Engineer: The target is a helix-turn-helix protein from Mycobacteriaceae: MSMTPQTDQLGEVYMYVRDHKKIVRLMICQEVSQREVSTAAGWKSHSYLGRILRGEVRTLDTDPALRIAHFLKVPVDDLFATKVDKKVVQKGRENRTRGVA

The starting antibody Fv, with heavy (HC) and light (LC) chains each numbered sequentially, is: VH: QVQLVQSGAEVKKPGSSVKVSCKASGGRSKDVSYGWVRQAPGQGLEWVGSVSPTSGTANYARKFQGRVTITADKSSNIAYMELTSLRFEDTAVYYCARFHELNLSVDPSLLSSGFLVWGQGTTVTVSS VL: QSALTQPPSASGSPGQSVTISCTGTYNDDDGYVSISWYQQHAGKVPKLMIFEDNLRLSGVPDRFSGSKSGNTASLTVSGLQAEDEADYYCSSYINSLRTTVFGGGTKLTVL

A model of the two together, with the target as the first chain:
């Protein structure tokens, strides 16, 4: 239930990479470069995308994720899962179960 | 959606040269690499060489080193292969093809797509 | 330059599985090598089927699968059908040299 302000339900929204190899396969098959996808994502450097493609980074902001999916002509849910940061509910650094909206 | 259209058939004398063009249309990127693969009558596929339009770097099969020049014009989306000192055994269909590399900054993690899109082929006949 | 060895022919009856081998000799200093597979019907241009050893292109039937173990790559065609009759080429990309090598090809006959 919720009696106080529902601040934990308005936590930071981010995207989680489902399978970086699917992004790699799409880029290969569509003949688009790492630099072109990074530019579409709104990034000045292609190094962050490189870390995503290697599986070293599994998260990114919502806007870049939407832009990448659009550029690669697939639904965003094919490549990324939407996640919500629930840290507002946990007043300390606690390993709490995430609230489900 | 990418299409590769090659220049027309050539009949050449031994010792002469041939230059085959390959124009890409409908592609999403100008940074894709081009390769040239030939197939003599009744024979298998043989790689001649490849070029990256971004770097201009070309790599050639050893047997063609010194006789082949492969170039690409990024702005026009045209790749070229020039083969000199033609011999009877150079009679073949010459294919251009596009391939894509991703450099993930971890050697040997460089990925290559293989040749995704092929041109229709250009028959080069070397006869006296 | 490295060499890729394929059997010159292979055959099977409809519904069977056939495996085409591709065995390479690689220079140990050349680093990573990735294998691709191409299908070529008579009179047609080659068509890429598999790249990066086992990644099937969109539109390629699931019955085509690739694998690699040691210096040997394999293309397996299961549920063999008449339209699978074609020449099949393996190809390697030698990363350190940025060069490509094709195998000699395998003629697959559907009995």
């Amino acid at each position: 239930m919720s009696m106080t302000p529902q601040t934990d339900q308005l936590g930071e929204v981010y995207m989680y990479v489902r399978d970086h190899k699917k992004i790699v396969r799409l880029m290969i098959c569509q003949e688009v470069s790492q630099r072109e996808v990074s530019t579409a994502a709104g990034w000045k450097s292609h190094s962050y995308l490189g870390r995503i493609l290697r599986g070293e980074v599994r998260t990114l902001d919502t806007d870049p994720a939407l832009r990448i999916a659009h550029f690669l002509k697939v639904p965003v849910d094919d490549l990324f899962a939407t996640k919500v940061d629930k840290k507002v509910v946990q007043k300390g650094r606690e390993n709490r179960t995430r609230g489900v909206a | 959606q990418v299409q590769l259209v090659q220049s027309g058939a050539e009949v050449k004398k031994p010792g002469s040269s041939v230059k085959v063009s390959c124009k890409a249309s409908g592609g999403r990127s100008k940074d894709v690499s081009y390769g040239w693969v030939r197939q003599a009558p009744g024979q298998g596929l043989e790689w001649v060489g490849s070029v990256s339009p971004t770097s201009g770097t070309a790599n050639y099969a050893r047997k063609f080193q010194g006789r082949v020049t492969i170039t690409a014009d990024k702005s026009s989306n045209i790749a070229y292969m020039e083969l000199t000192s033609l011999r009877f055994e150079d009679t073949a269909v010459y294919y251009c093809a596009r391939f894509h590399e991703l450099n993930l900054s971890v050697d040997p993690s460089l990925l290559s797509s293989g040749f995704l899109v092929w041109g229709q082929g250009t028959t080069v006949t070397v006869s006296s | 330059q490295s060499a890729l060895t394929q059997p010159p022919s292979a055959s099977g009856s409809p519904g069977q599985s056939v495996t085409i081998s591709c065995t390479g000799t690689y220079n140990d200093d050349d680093g990573y090598v990735s294998i691709s597979w191409y299908q070529q019907h008579a009179g047609k241009v080659p068509k890429l089927m598999i790249f990066e050893d086992n990644l099937r292109l969109s539109g390629v039937p699931d019955r085509f699968s690739g694998s690699k173990s040691g210096n040997t790559a394999s293309l397996t065609v299961s549920g063999l059908q008449a339209e699978d009759e074609a020449d099949y080429y393996c190809s390697s990309y030698i990363n350190s040299l940025r060069t490509t090598v094709f195998g000699g090809g395998t003629k697959l006959t559907v009995l």

Analyst: Every structure and outcome here is a computed prediction, with no binding measurements behind it.

Engineer: Suppose the first step swaps in HC H100Y, E101M and S113A, all in CDR-H3, where the starting design has no reliable contacts. Is that an upgrade?

Analyst: Yes, a predicted upgrade, and it becomes the reference, the design to build on and beat. HC Tyr100 lies against target Ile28, Glu31 and Val32 and hydrogen-bonds to the Val32 backbone. HC Met101 and Ala113 make no lasting contact. The larger ring may supply an anchor, though the three edits cannot be separated.

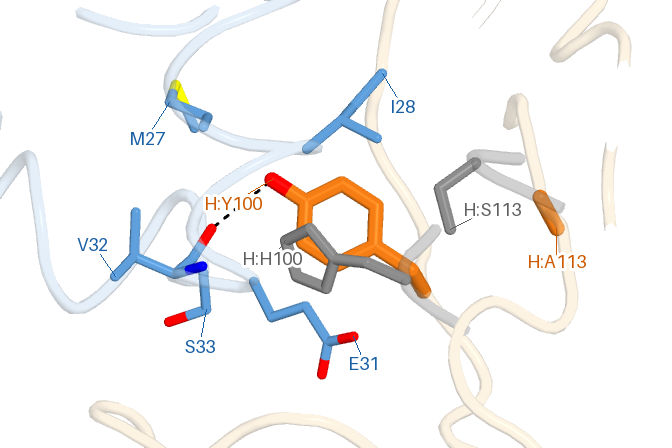
HC H100Y and S113A with target Ile28, Glu31 and Val32, showing old side chains in gray, new ones in orange and target residues in blue. The close-ups each come from a single predicted structure, whose polar contacts are dashed; the text counts only contacts that most of the models share.

Engineer: HC Phe115 in CDR-H3 has no consistent contact with the target. How does F115L fare?

Analyst: It fares better in the prediction and is carried forward. Leucine makes no consistent contact either, so the interface does not explain the gain. An effect on loop shape is possible.

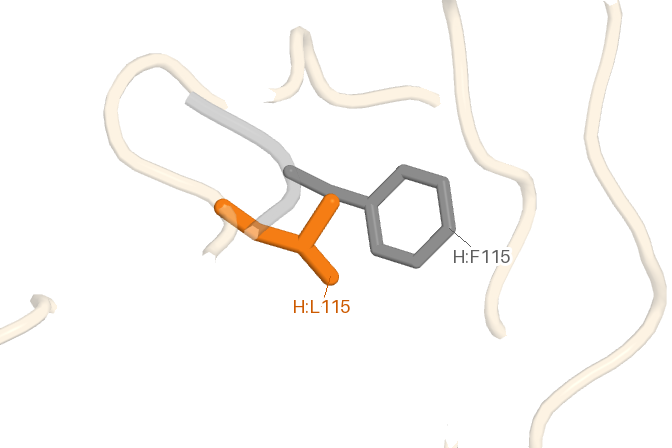
HC F115L, with no target residue near enough to draw.

Engineer: HC Tyr100 and LC Leu57, in CDR-L2, both rest on target Ile28. What do HC Y100K and LC L57E do to affinity?

Analyst: They sharply reduce predicted affinity, leaving no dependable placement on the target. Ile28 is a nonpolar helix residue, and surrounding it with charged groups probably costs their hydration while sacrificing hydrophobic packing.

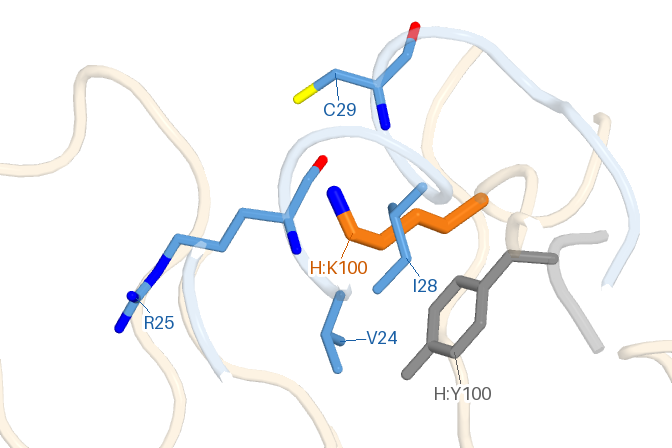
HC Y100K with target Val24, Arg25 and Ile28.

Engineer: HC Asp31 in CDR-H1 forms a salt bridge with target Arg35, near the like-charged Glu36. HC Leu116 meets target Ile28, and LC Ser58 grazes target Arg25. Do HC D31I and L116T with LC S58R cost us anything?

Analyst: Yes, much of the predicted binding is lost, and the new contacts are uncertain. Isoleucine cannot keep the salt bridge, threonine offers less nonpolar surface, and arginine may repel target Arg25. Any of these could contribute.

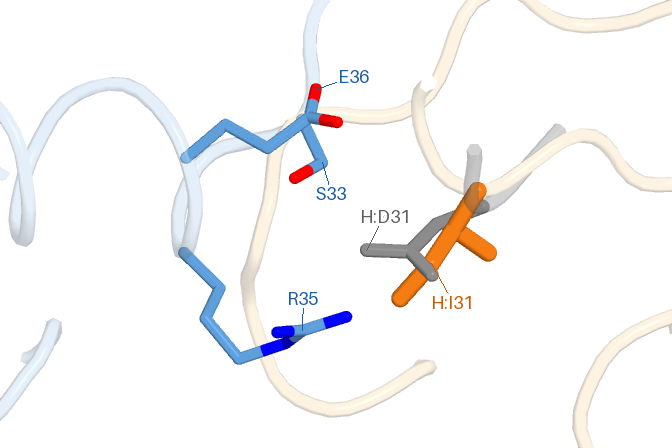
HC D31I with target Ser33, Arg35 and Glu36.

Engineer: Are HC V32K, L102G and N103F with LC F51I favourable? HC Val32 touches target Glu31, HC Leu102 brushes target Val24, Met27 and Gln34, and the HC Asn103 backbone hydrogen-bonds to that glutamine. LC Phe51, in the framework, sits against target Ile28.

Analyst: No, they are predicted to be strongly unfavourable, with no clear binding mode. Glycine may loosen CDR-H3, and losing the LC ring may uncover target Ile28, but four simultaneous edits obscure the cause.

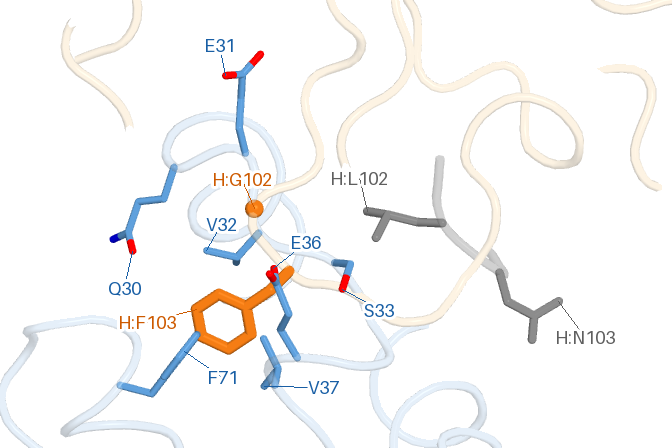
HC N103F and L102G with target Glu31, Val32 and Glu36.

Engineer: HC Arg28 in CDR-H1 lies along target Gln30, Val32 and Phe71, hydrogen-bonding to Gln30 and the Phe71 backbone, close to the positive Lys73. HC Leu116 still meets target Ile28. Would HC R28L with L116F be an upgrade?

Analyst: No, a large predicted downgrade, without a trustworthy pose. Leucine lacks arginine's reach and side-chain hydrogen bonds, while phenylalanine may fit poorly beside target Ile28.

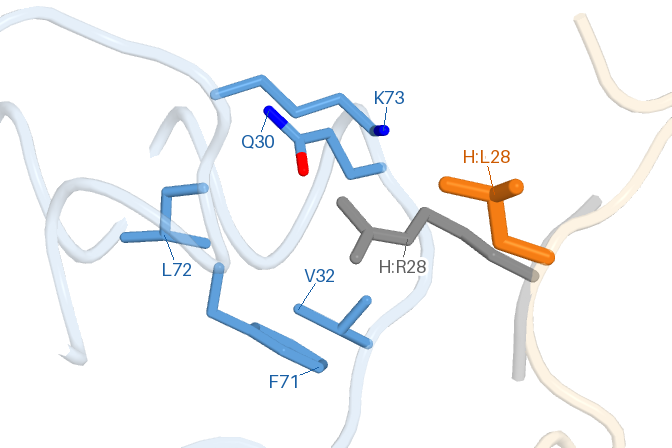
HC R28L with target Gln30, Val32, Phe71 and Lys73.

Engineer: How does HC L116T fare alone, changing just that CDR-H3 contact with target Ile28?

Analyst: It fares far worse, and the predicted complex becomes unreliable. In this reference, leucine's packing seems to provide support that the smaller, more polar threonine cannot replace unaided.

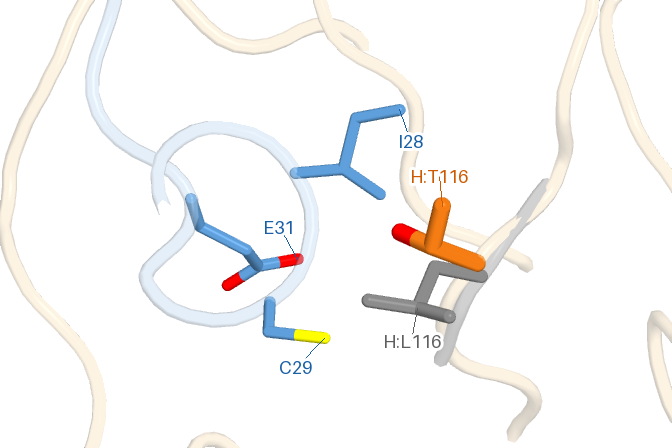
HC L116T with target Ile28, Cys29 and Glu31.

Engineer: What do HC S29D, Y100A and N103T do to affinity? HC Ser29 hydrogen-bonds to target Glu36, HC Tyr100 covers target Ile28, and HC Asn103 has its backbone bond to target Gln34.

Analyst: They greatly reduce modelled affinity, and no convincing arrangement emerges. Alanine removes the aromatic ring, and aspartate puts a negative charge where it could repel target Glu36. Both are plausible causes, and threonine's share is unknown.

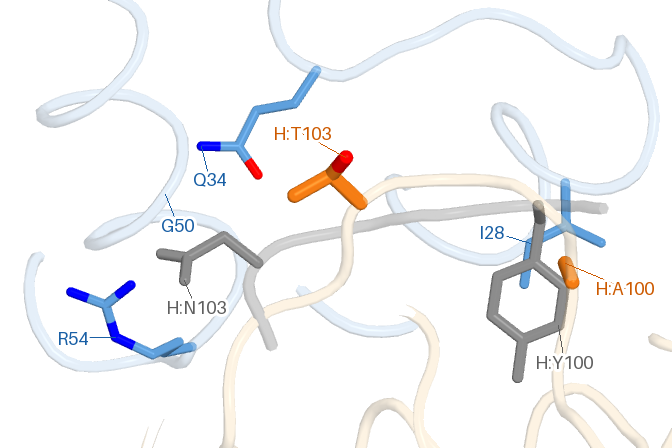
HC Y100A and N103T with target Ile28, Gln34 and Arg54.

Engineer: Do HC Y100H, N103D and L104Y with LC L55V cost us binding? Besides those contacts with target Ile28 and Gln34, this step involves HC Leu104 on target Val24 and Leu53, and LC Leu55 on target Lys21.

Analyst: Yes, the predicted loss is heavy, and the contacts cannot be read with confidence. Restoring histidine may undo the anchor at HC 100, while resizing both leucines may spoil the fit against the target's helices.

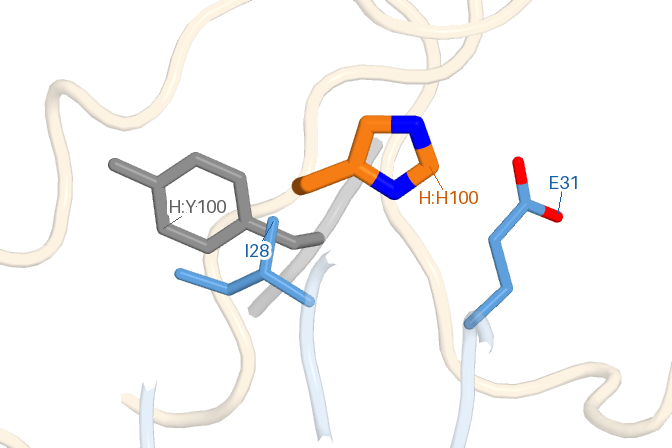
HC Y100H with target Ile28 and Glu31.

Engineer: Are HC D31K and P108D with LC F51V favourable? HC Asp31 pairs with target Arg35, HC Pro108 has no regular partner, and LC Phe51 touches target Ile28.

Analyst: No, highly unfavourable as computed, with no settled pose. Lysine could turn attraction to target Arg35 into repulsion, and valine offers Ile28 much less surface. Losing proline might also relax CDR-H3.

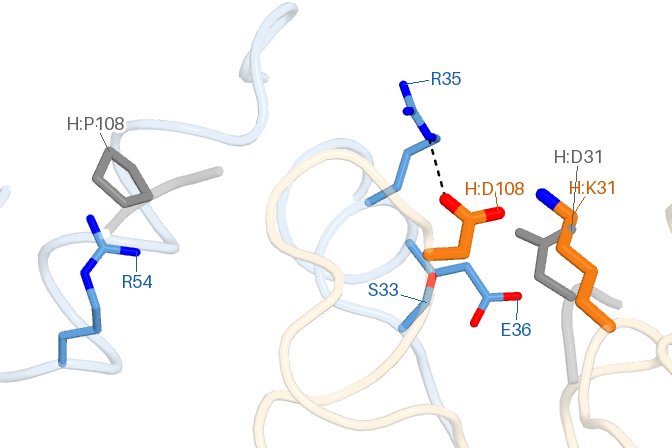
HC D31K and P108D with target Arg35, Glu36 and Arg54.

Engineer: Suppose the next step brings HC L110I and L116T with LC N54D and T99I. Of the old residues, only HC Leu116 keeps a contact, with target Ile28. Is that an upgrade?

Analyst: Yes, a predicted upgrade, and all four edits enter the reference. HC Thr116 hydrogen-bonds to target Glu31, and LC Asp54 in CDR-L2 forms a salt bridge with target Lys21. Neither new isoleucine engages the target steadily. Since L116T alone does so badly, its effect appears to depend on its companions. The salt bridge may offset the lost packing, but no variant isolates it.

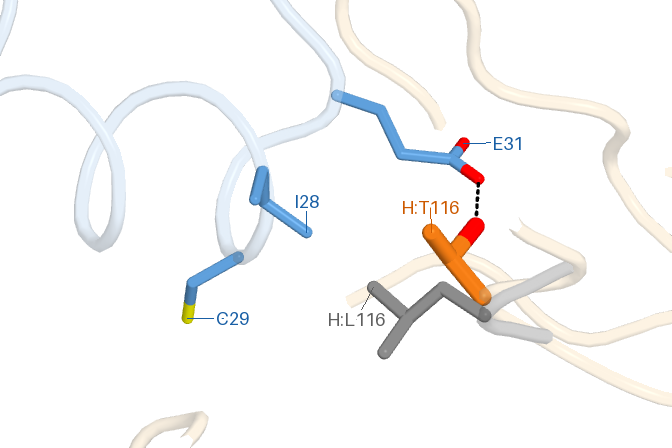
HC L116T with target Ile28, Cys29 and Glu31.

Engineer: HC Val32 now only skims target Glu31, and HC Gly114 has no stable contact. How do HC V32P and G114A fare?

Analyst: They fare better in the prediction, giving a new reference. Neither new residue holds the target, but contacts shift elsewhere. HC Arg28, Tyr100 and Val106 gain packing against target Gln30, Met27 and Arg54, respectively. HC Val2 leaves target Glu31, HC Ser29 loses its bond to target Glu36, and HC Asp31 is no longer near that like charge. Proline and alanine both restrict the backbone, so they may work by reshaping the loops.

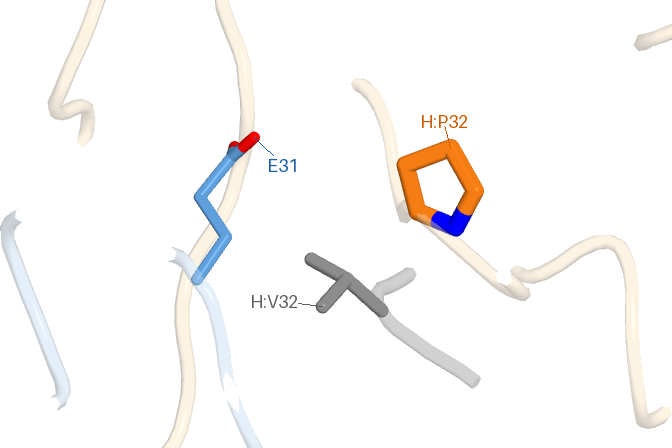
HC V32P with target Glu31.

Engineer: What does HC R28Q do to affinity? The arginine contacts target Gln30, Val32 and Phe71, with Lys73 nearby.

Analyst: It leaves predicted affinity about the same, so the reference keeps arginine. Glutamine gives up those contacts and hydrogen-bonds to target Lys73. That bond and relief from charge repulsion may balance the loss.

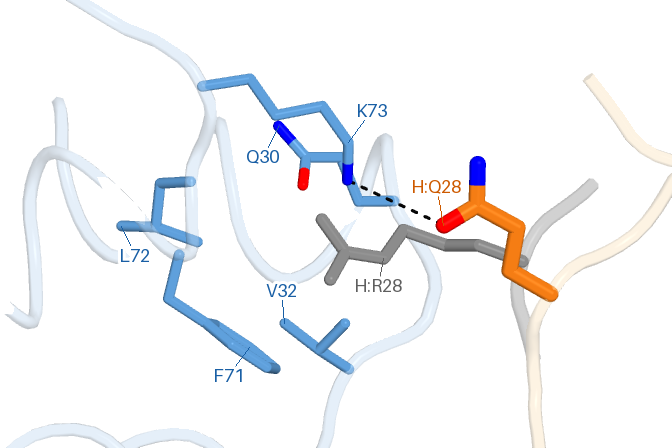
HC R28Q with target Gln30, Phe71 and Lys73.

Engineer: Does HC S29Y with LC L55Y and R56Q cost us anything? HC Ser29 touches target Glu31, LC Leu55 lies across target Lys21, Val24 and Arg25, and the LC Arg56 backbone hydrogen-bonds to target Arg25.

Analyst: Yes, predicted binding falls steeply. HC Tyr29 touches target Glu31 and Val32, and LC Gln56 keeps the backbone bond. LC Tyr55 loses target Arg25, however, and HC Arg28 loses its packing against target Gln30. The bulky rings may displace their neighbours, though these modest changes hardly explain so large a drop.

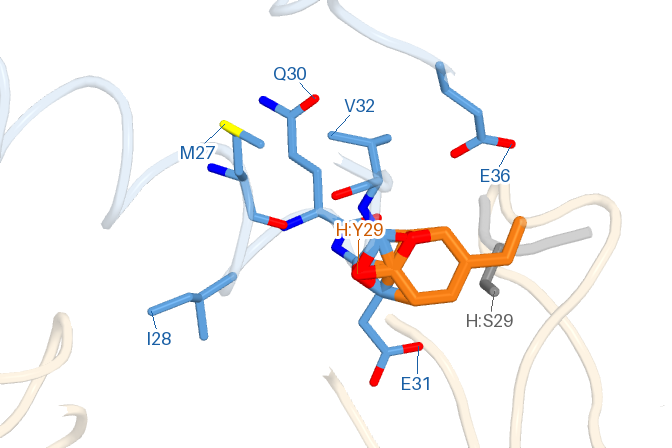
HC S29Y with target Gln30, Glu31 and Val32.

Engineer: HC Val106 in CDR-H3 leans on target Arg54. Is V106D favourable?

Analyst: It is predicted to be roughly neutral and is not kept. Aspartate forms a salt bridge with target Arg54 but also approaches target Glu56, so attraction and repulsion probably offset each other.

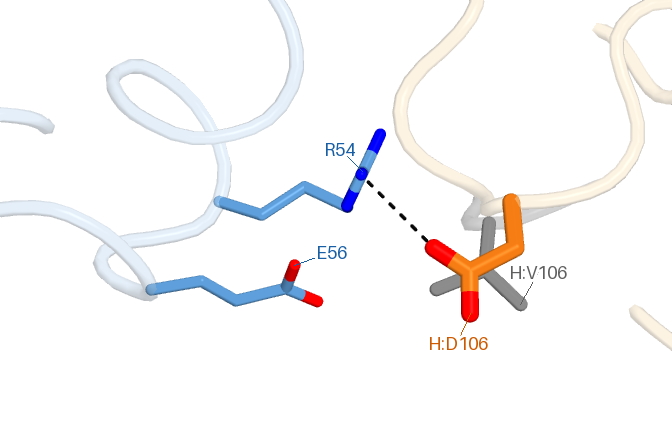
HC V106D with target Arg54 and Glu56.

Engineer: HC Tyr100 now covers target Met27, Ile28 and Glu31 and bonds to the target Val32 backbone, while HC Leu104 meets target Leu53. Would HC Y100K with L104K be an upgrade?

Analyst: No, a severe predicted downgrade, with no credible docking. Both edits put charge against largely nonpolar surface, where lysine is probably a poor substitute for a ring or a leucine.

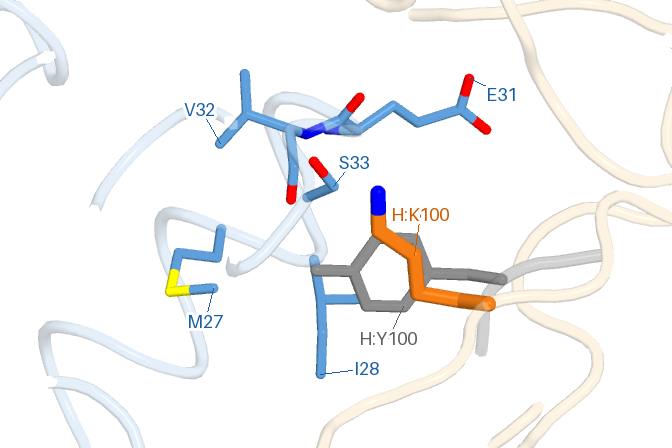
HC Y100K with target Met27, Ile28, Glu31 and Val32.

Engineer: How does HC L104W fare alone, replacing that leucine on target Leu53?

Analyst: It fares worse in the prediction. Tryptophan contacts target Val24 instead of Leu53, which suggests that it is too large for the leucine's place, despite being hydrophobic.

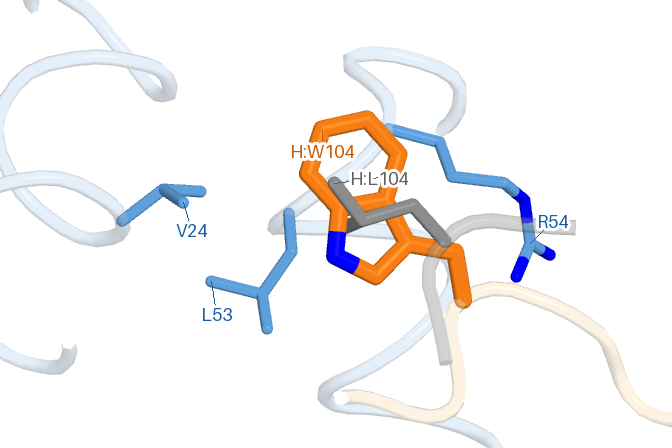
HC L104W with target Val24, Leu53 and Arg54.

Engineer: Which design comes out best overall?

Analyst: The reference carrying HC V32P, H100Y, E101M, L110I, S113A, G114A, F115L and L116T, with LC N54D and T99I. It is predicted to bind far better than the start, through a confidently modelled interface. Its sequence is: VH: QVQLVQSGAEVKKPGSSVKVSCKASGGRSKDPSYGWVRQAPGQGLEWVGSVSPTSGTANYARKFQGRVTITADKSSNIAYMELTSLRFEDTAVYYCARFYMLNLSVDPSILSAALTVWGQGTTVTVSS VL: QSALTQPPSASGSPGQSVTISCTGTYNDDDGYVSISWYQQHAGKVPKLMIFEDDLRLSGVPDRFSGSKSGNTASLTVSGLQAEDEADYYCSSYINSLRITVFGGGTKLTVL

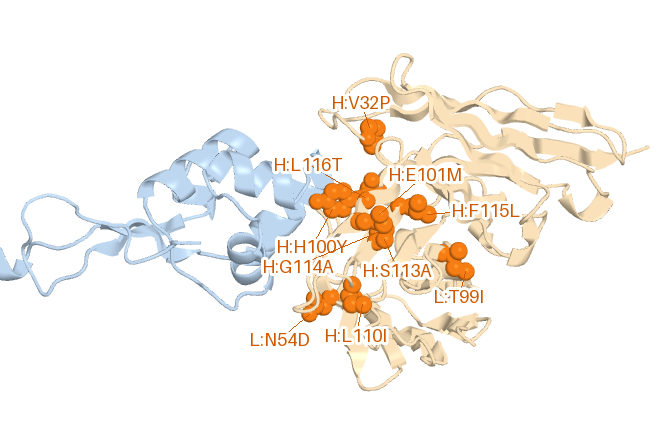
The final complex, with the target in pale blue, the binder in pale orange and side chains that differ from the start as orange spheres.

Engineer: What does this target want from a binder?

Analyst: The predictions favour a hydrophobic core around target Ile28, made of aromatic HC Tyr100 and LC Phe51 plus LC Leu57, with the tyrosine also bonding to the target Val32 backbone. Leucine-sized side chains suit HC 104, against target Leu53, and LC 55, across target Lys21, Val24 and Arg25.

Around that core, they favour complementary charges: HC Arg98 with target Glu31, and LC Asp54 with target Lys21. The backbones of HC Ser105 and LC Arg56 add hydrogen bonds to target Arg54 and Arg25. There is some freedom at HC 28, which accepts arginine or glutamine, and HC 106, which accepts valine or aspartate. Loop edits without direct contacts can also help, as HC F115L does.

They argue against charged or smaller side chains in the core and extra bulk at HC 29 or LC 55, although that evidence comes from combined edits. The clearest things to avoid are tryptophan at HC 104 and threonine at HC 116 without supporting changes elsewhere.